# Side-chain replacements in a minibinder against Protease I

The site on Protease I posed a problem of mixed chemistry. Acidic side chains, polar groups and exposed backbone lay next to nonpolar patches, so a binder had to cover greasy surface without stripping polar atoms of water and leaving them unpaired. The starting design was a three-helix minibinder of 63 residues.

Target sequence: MANELSGKRVAILAASGVEQVELEQPRKAADDAGASTTLISVDTGEIQAMNGDINPGDTFSVDRAIADVSADDFDALILPGGTCNPDTLRQNGDVIAFVQAIAGAGKPIAAICHAPWTLVEADLVRGKRLTSFPSLRTDIRNAGGDVVDEQVVVDQGLITSRNPDDLDAFCATIVKEFA

Starting binder sequence: SREEQFREAFERLQELLERMSPEERERRLEYYYYWYEYYKRRGDDYYVYLYDYFIEYIRRRYQ

The two are predicted to dock like this:
């Protein structure tokens, strides 16, 4: 029953192609802990979530477009996975600038599955220990990250996990580290 | 519509696959095998078929 994240403003940044459970469960965990969560995307409207990357799931209403937010508006950032989601995000300059500003302010970032593609693009993995979905390990190493195969890794404000099987640990760690 | 949602998602996936190296595409197949096994354990024949279809699509188109 702790409200460990009471008063925390948590950004969740995702585009269409997001893995539905990797959006829903971290959002629920943060909300249940008392956070104010905001779904940010590249544009207003709705995003299309996916189940296992290729099967369309629910749509989710976007609270704010990336062009309309500042890192100063938030205390922490969650980057859910899916493959097309982080691929879209890493191509958007406003997204990259926002993620860099969050990290530059020393604010925690949680990223799961393929979400670290956005961190690679932002040059935010260099010198950090992290995990990811296995297919990203080479990308992370080439960008200077120390990639490992662990359920959850916390290093220098970065929280990472590998896939939906890690979500319980990922969500528990988010609540702990964002407090 | 459901069909429109699937078409749009498939188009996004095709664009991503075209940007991938052959190595990245092989790792993509590992991801789809993960979901194939996930739904197989749940007995969800529709999604087992769906992932099998996409695995074969990638293999035929890019190999």
């Amino acid at each position: 029953m702790a409200n460990e994240l009471s008063g925390k403003r948590v950004a969740i940044l995702a585009a269409s192609g997001v893995e539905q459970v990797e959006l829903e469960q971290p959002r629920k965990a943060a909300d249940d802990a008392g956070a104010s969560t905001t779904l940010i995307s590249v544009d207003t409207g709705e995003i299309q979530a996916m189940n296992g990357d290729i099967n369309p799931g629910d749509t989710f209403s976007v609270d704010r477009a990336i062009a309309d937010v500042s890192a100063d508006d938030f205390d922490a950032l969650i980057l859910p996975g899916g493959t097309c989601n982080p691929d879209t995000l890493r191509q958007n300059g406003d997204v990259i600038a926002f993620v860099q500003a969050i990290a530059g302010a020393g604010k925690p970032i949680a990223a799961i599955c393929h979400a670290p593609w956005t961190l690679v693009e932002a040059d935010l993995v260099r010198g950090k220990r992290l995990t990811s979905f296995p297919s990203l390990r080479t990308d992370i190493r080439n960008a200077g990250g120390d990639v490992v195969d662990e359920q959850v890794v916390v290093d220098q404000g970065l929280i990472t996990s590998r896939n939906p099987d890690d979500l319980d640990a990922f969500c528990a760690t988010i609540v702990k580290e964002f407090a | 519509s459901r069909e429109e949602q699937f078409r749009e998602a498939f188009e996004r996936l095709q664009e991503l696959l075209e940007r991938m190296s052959p190595e990245e595409r092989e790792r993509r197949l590992e991801y789809y095998y993960y979901w194939y096994e996930y739904y197989k354990r749940r007995g969800d024949d529709y999604y087992v078929y769906l992932y099998d279809y996409f695995i074969e699509y990638i293999r035929r188109r890019y190999q």

All structures, and all judgements of whether a replacement strengthened, weakened or maintained binding, were computed rather than measured. Each variant was made from the best design so far and compared with it. Residues belong to the binder unless identified as the target's.

1. The combination of p.Arg2Tyr, p.Arg19Phe and p.Tyr39Phe had a neutral predicted effect. In helix 1, Arg2 had hydrogen-bonded to target Asn55 and the backbone of target Pro56, while Arg19 had formed a salt bridge with target Asp87. Neither new ring found a lasting partner, and Phe39 in helix 2 only grazed target Gly52. Gains elsewhere, including a salt bridge from Arg41 to target Asp165, may have compensated. The starting design was retained.

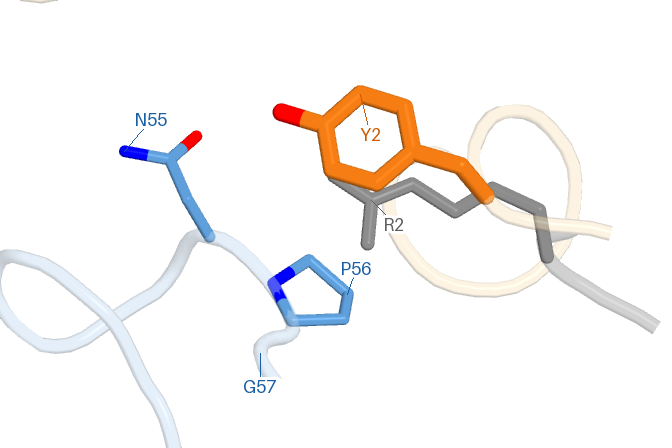
The p.Arg2Tyr replacement near target Asn55, Pro56 and Gly57, with the old side chain gray, the new one orange and target residues blue. In every panel, a dashed line is a polar contact in that particular model; the text follows the consensus of the predictions, so the two can differ.

2. With p.Tyr31Lys in helix 2, the predicted effect was also neutral. Tyrosine had rested against target Asp53, His114 and Phe133. Lysine still touched target Phe133, paired its charge with target Asp53 and hydrogen-bonded to target Thr83. The binder shifted and Arg2 lost its hydrogen bonds, suggesting an even trade. Tyr31 stayed.

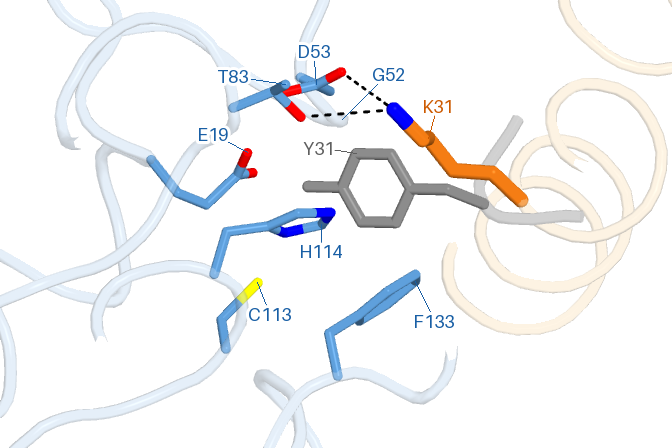
The p.Tyr31Lys replacement among target Asp53, Thr83, His114 and Phe133.

3. Pairing p.Arg27Ala with p.Tyr46His left predicted binding essentially unchanged. Alanine in helix 2 touched target Ser135 as arginine had, and position 46 in helix 3 had no persistent target contact with either side chain. The long arginine seemed dispensable in this pose, but neither replacement was kept.

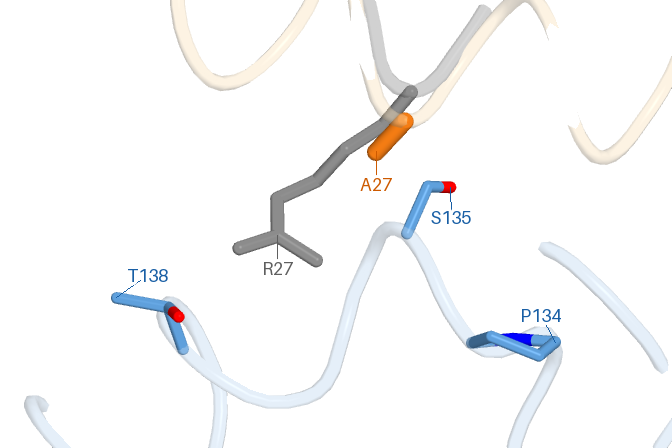
The p.Arg27Ala replacement beside target Pro134, Ser135 and Thr138.

4. The predicted effect of p.Phe6Leu in helix 1 was neutral. Leucine lay against target Pro56 just as phenylalanine had, and Leu13 gained contact with target Ile54 and Cys84. The proline apparently accepted either nonpolar partner. Phe6 was retained.

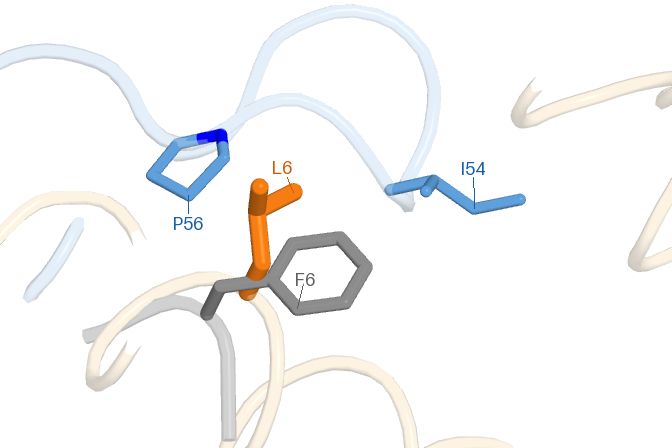
The p.Phe6Leu replacement near target Ile54 and Pro56.

5. Together, p.Arg27Lys and p.Tyr34Ile in helix 2 had a strongly negative predicted effect. Arg27 had touched target Ser135, and Tyr34 had brushed target Asn163, Pro164 and Asp165. The variant could not be placed reliably on the target and was dropped. Isoleucine is shorter than tyrosine and lacks its hydroxyl, which may have mattered, but neither replacement was tested alone.

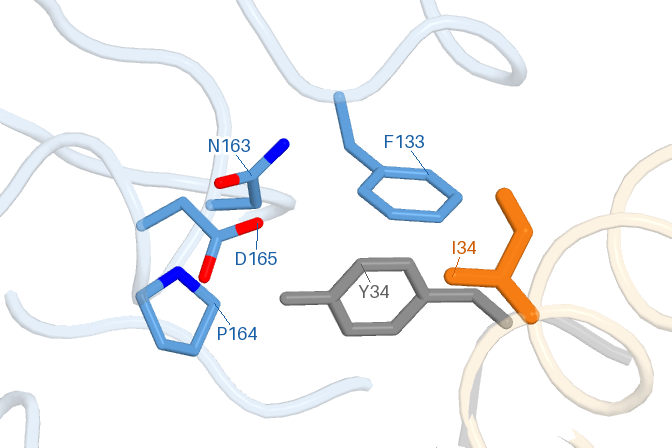
The p.Tyr34Ile replacement, overlaid on the earlier pose, near target Phe133, Asn163, Pro164 and Asp165.

6. For p.Phe10Leu with p.Trp35Tyr, the predicted effect was strongly positive. Position 10 in helix 1 had no lasting target contact before or after. In helix 2, Trp35 had leaned on target Glu19, Gly52 and Pro164; tyrosine kept the glycine and proline contacts and hydrogen-bonded to the glutamate. A phenolic hydroxyl suits a carboxylate, which offered a plausible explanation, although the replacements were not separated. The binder also shifted, gaining a hydrogen bond from Tyr34 to target Asn163 and losing those of Arg2. This became the best design so far.

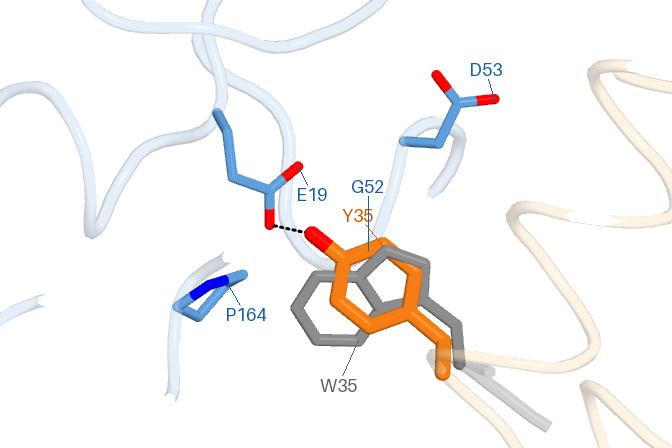
The p.Trp35Tyr replacement among target Glu19, Gly52, Asp53 and Pro164.

7. The charge reversal p.Glu15Arg in helix 1 had a neutral predicted effect. Neither side chain engaged the target consistently, which probably explained the tolerance. Nearby, Arg12 exchanged its contact with target Met50 for contacts with target Ile54 and Pro56. Glu15 stayed.

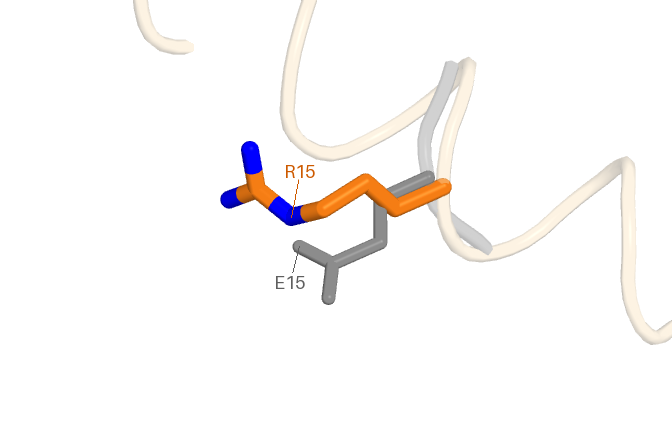
The p.Glu15Arg replacement, with no target residue close enough to be drawn.

8. Combining p.Gln5Asp, p.Glu15Arg and p.Tyr39Phe gave a negative predicted effect. Gln5 in helix 1 had skimmed target Pro56, and Tyr39 had skimmed target Gly52. Their successors held no steady contact, and position 15 remained unengaged. Such small losses did not readily explain the result, though aspartate's poor fit to helices may have contributed. The variant was set aside.

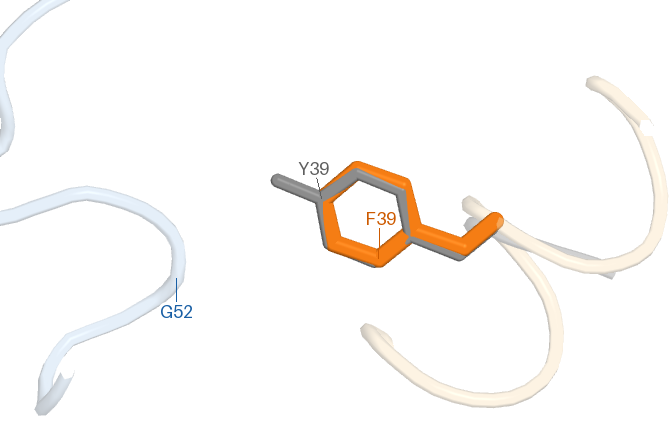
The p.Tyr39Phe replacement near target Gly52.

9. On its own, p.Arg41Met in helix 2 had a strongly negative predicted effect. Arg41 had formed a salt bridge with target Asp165, and with methionine no dependable bound arrangement emerged. Methionine is also long and flexible but is uncharged, so the charge pair probably helped hold this end of the helix in place. Arg41 was retained.

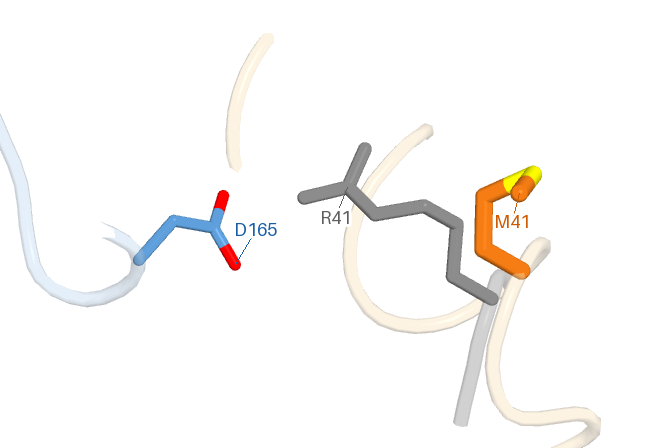
The p.Arg41Met replacement, overlaid on the earlier pose, near target Asp165.

10. The helix 2 pair p.Arg27Ile and p.Arg42His likewise had a strongly negative predicted effect. In the best design so far, Arg27 lay against target Trp117 and Ser135 and formed a salt bridge with target Asp139, while Arg42 paired with target Asp165. The variant's placement was uncertain, and it was discarded. Removing positive charge opposite these aspartates was a likely cause, but the cost could not be divided between the positions.

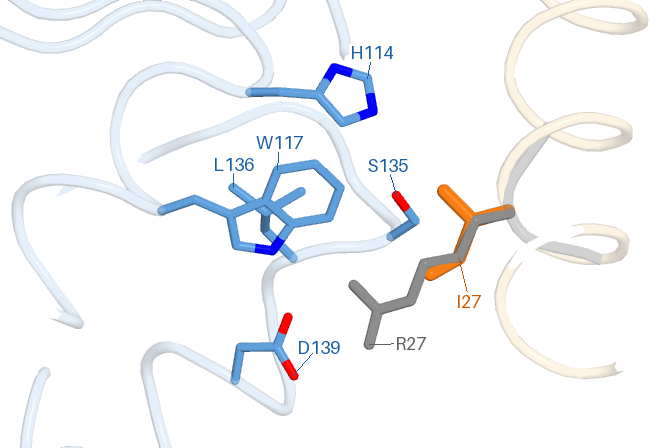
The p.Arg27Ile replacement, overlaid on the earlier pose, near target Trp117, Ser135 and Asp139.

11. In helix 3, p.Leu50Gln had a positive predicted effect. Leucine had scarcely reached target Asn55, whereas glutamine hydrogen-bonded to it. An amide can both donate and accept hydrogen bonds, and this match with asparagine apparently outweighed the loss of Tyr47's contact with the same target residue. Gln50 joined Leu10 and Tyr35 in the best design so far.

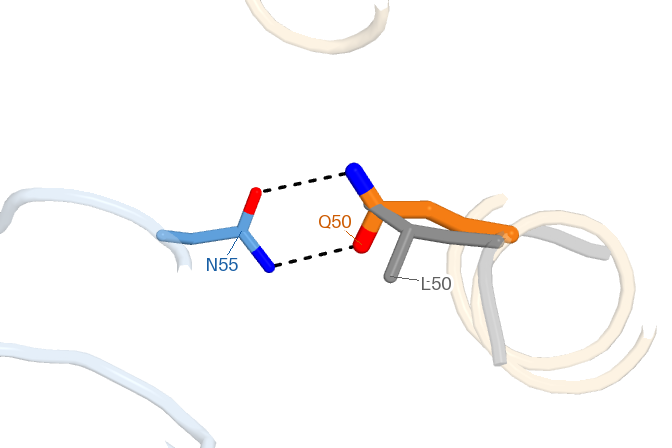
The p.Leu50Gln replacement beside target Asn55.

12. When p.Glu15Arg and p.Tyr39Phe were made together, the predicted effect was neutral. Position 15 again had no partner, and position 39 lost its faint touch on target Gly52. Neither replacement was kept. The result pointed toward p.Gln5Asp as the liability in variant 8, although the parent designs differed at position 50.

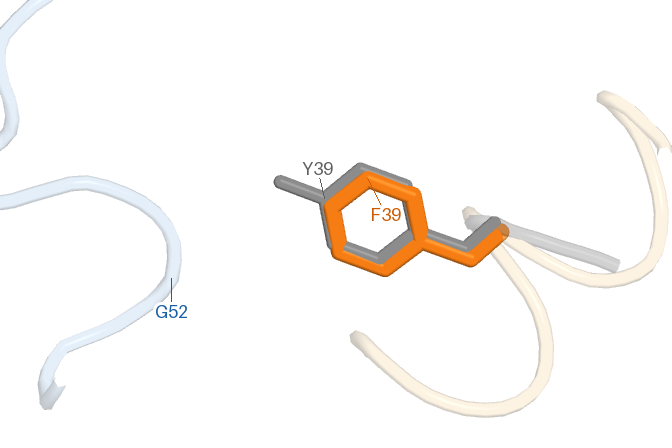
The p.Tyr39Phe replacement beside target Gly52.

13. The predicted effect of p.Leu13Ile, p.Arg28Glu and p.Glu30Met was positive. Position 13 in helix 1 stayed against target Ile54. In helix 2, Arg28 had formed a salt bridge with target Asp53 and a hydrogen bond with target Thr83; Glu28 instead hydrogen-bonded to target His114 and Ser135, both able to donate to a carboxylate. Glu30 had touched target Phe133 and Ser135, whereas Met30 lay on target Pro134 and Ser135, perhaps a better use of nonpolar surface. Arg2 and Gln5 also regained hydrogen bonds to the target. No single replacement could be credited, and all three entered the best design so far.

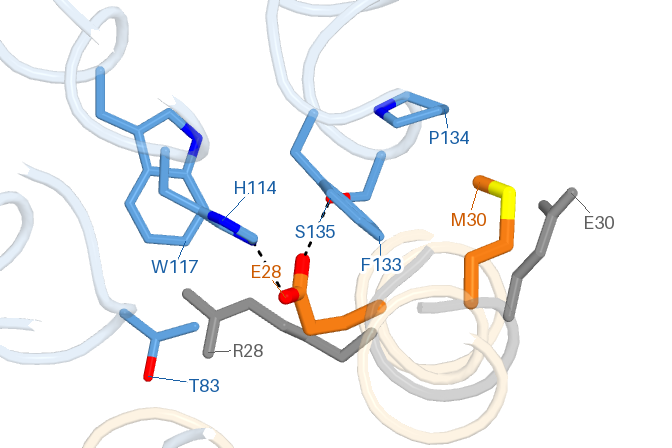
The p.Arg28Glu and p.Glu30Met replacements near target His114, Phe133, Pro134 and Ser135, with the old binder overlaid on the new pose.

14. Making p.Arg19Gln alongside p.Tyr51Phe had a strongly negative predicted effect. Gln19 lost the salt bridge to target Asp87. In helix 3, Phe51 still covered target Gly52 and Ile54 but lacked the hydroxyl that had hydrogen-bonded to target Asn55 and the backbone of target Gly52. Since variant 1 had tolerated losing Arg19, the hydroxyl was the likelier cause, though that comparison involved a different background. Both replacements were rejected.

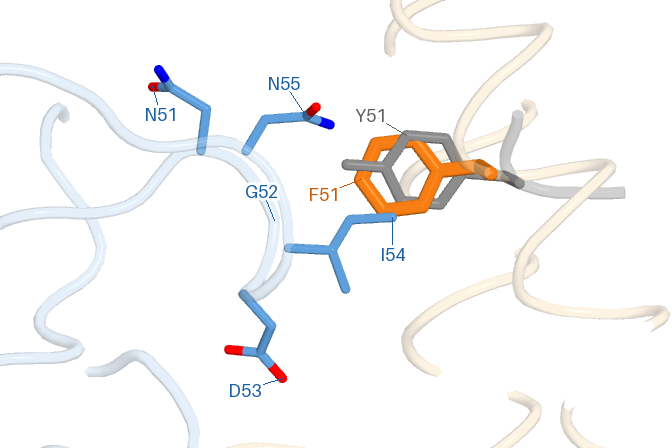
The p.Tyr51Phe replacement near target Gly52, Ile54 and Asn55.

15. For p.Gln50Ile, the predicted effect was strongly negative. Glutamine had rested on target Ile54 and hydrogen-bonded to target Asn55, while isoleucine only grazed the former. Glutamine had now outperformed both leucine and isoleucine, supporting the inference that its amide mattered here. Gln50 stayed.

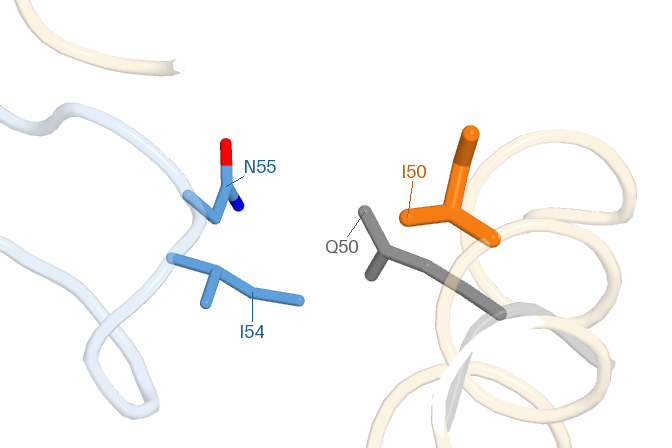
The p.Gln50Ile replacement beside target Ile54 and Asn55.

16. The single replacement p.Arg27Thr had a strongly negative predicted effect and was not kept. Arginine had reached target Ser135 and Thr138, whereas threonine touched only the serine. Lost reach was an incomplete explanation, because alanine had been tolerated in variant 3. Arginine may have become more important as the design changed, or threonine's branching near the backbone may have suited the helix less well than alanine.

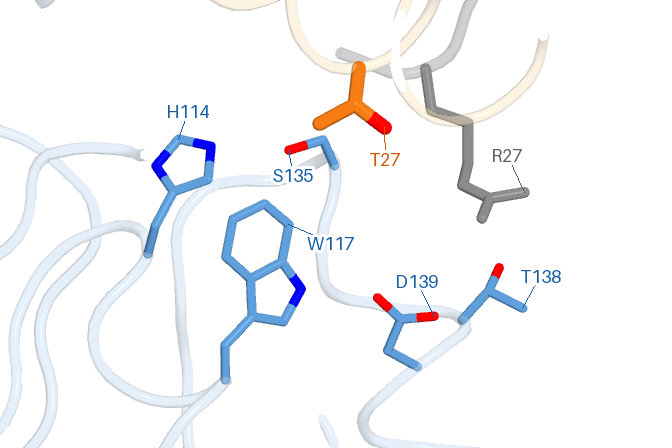
The p.Arg27Thr replacement near target Ser135, Thr138 and Asp139.

17. With p.Phe54Leu in helix 3, the predicted effect was strongly negative. Both side chains touched target Ile54, so the local contact alone did not explain it. Elsewhere, Ile13 left target Ile54, and Glu28 came near the like charge of target Asp53. The larger ring may have supported the surrounding packing, and Phe54 was retained.

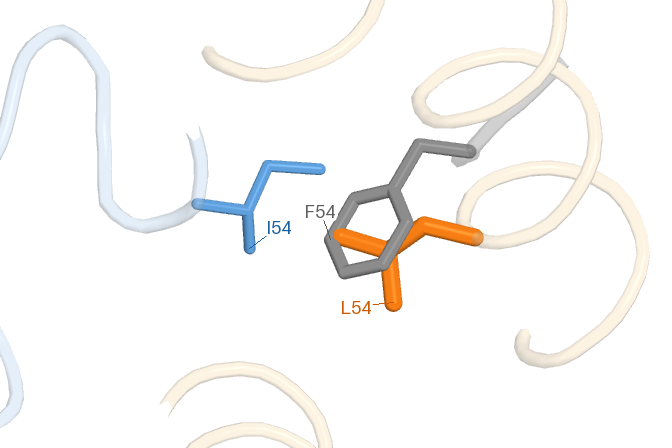
The p.Phe54Leu replacement beside target Ile54.

18. Introducing p.Tyr51Lys had a strongly negative predicted effect. Tyrosine had combined packing against target Gly52 and Ile54 with hydrogen bonds to the same stretch of the target. The lysine variant yielded no trustworthy pose and was dropped. Read with variant 14, this suggested that the position called for both a ring and a hydroxyl.

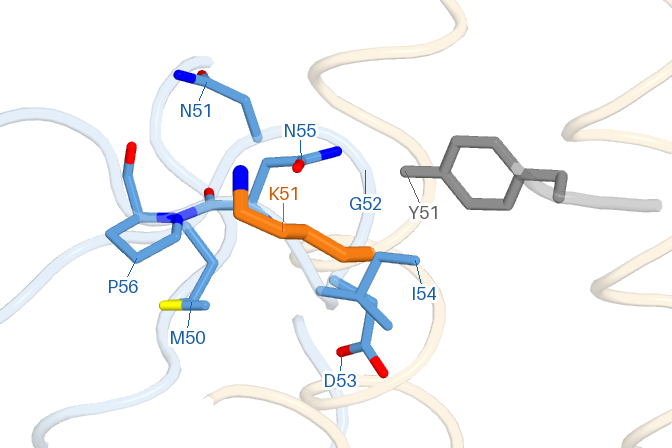
The p.Tyr51Lys replacement, overlaid on the earlier pose, near target Gly52, Ile54 and Asn55.

The best design overall was variant 13, which carried p.Phe10Leu, p.Leu13Ile, p.Arg28Glu, p.Glu30Met, p.Trp35Tyr and p.Leu50Gln. Its predicted binding was far better than that of the starting design, and its interface was modelled with confidence.

Final binder sequence: SREEQFREALERIQELLERMSPEERERELMYYYYYYEYYKRRGDDYYVYQYDYFIEYIRRRYQ

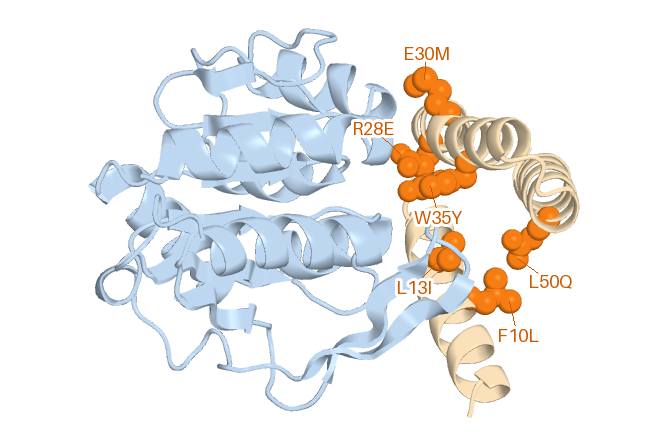
The whole final complex, with the target pale blue, the binder pale orange and side chains that differ from the start as orange spheres.

The predictions favored a binder that surrounded target Ile54 with nonpolar surface while satisfying the polar groups beside it. That meant phenylalanine at position 54, tyrosine at 51 and a glutamine at 50 facing target Asn55. Along helix 2, they favored a positive charge at 41 opposite target Asp165 and, in the later designs, arginine at 27. Tyr35 facing target Glu19, Glu28 facing target His114 and Ser135, and Met30 on target Pro134 were favored as parts of combinations. Tyr34 also contacted the target around Asp165, although its contribution was never isolated.

Positions 6, 15 and 31 tolerated the alternatives tried. The predictions argued against aliphatic side chains at 50, leucine at 54, phenylalanine or lysine at 51, loss of charge at 41 and threonine at 27, and less certainly against aspartate at 5. Despite the site's many acids, they favored matching each side chain to its local partner over simply adding positive charge.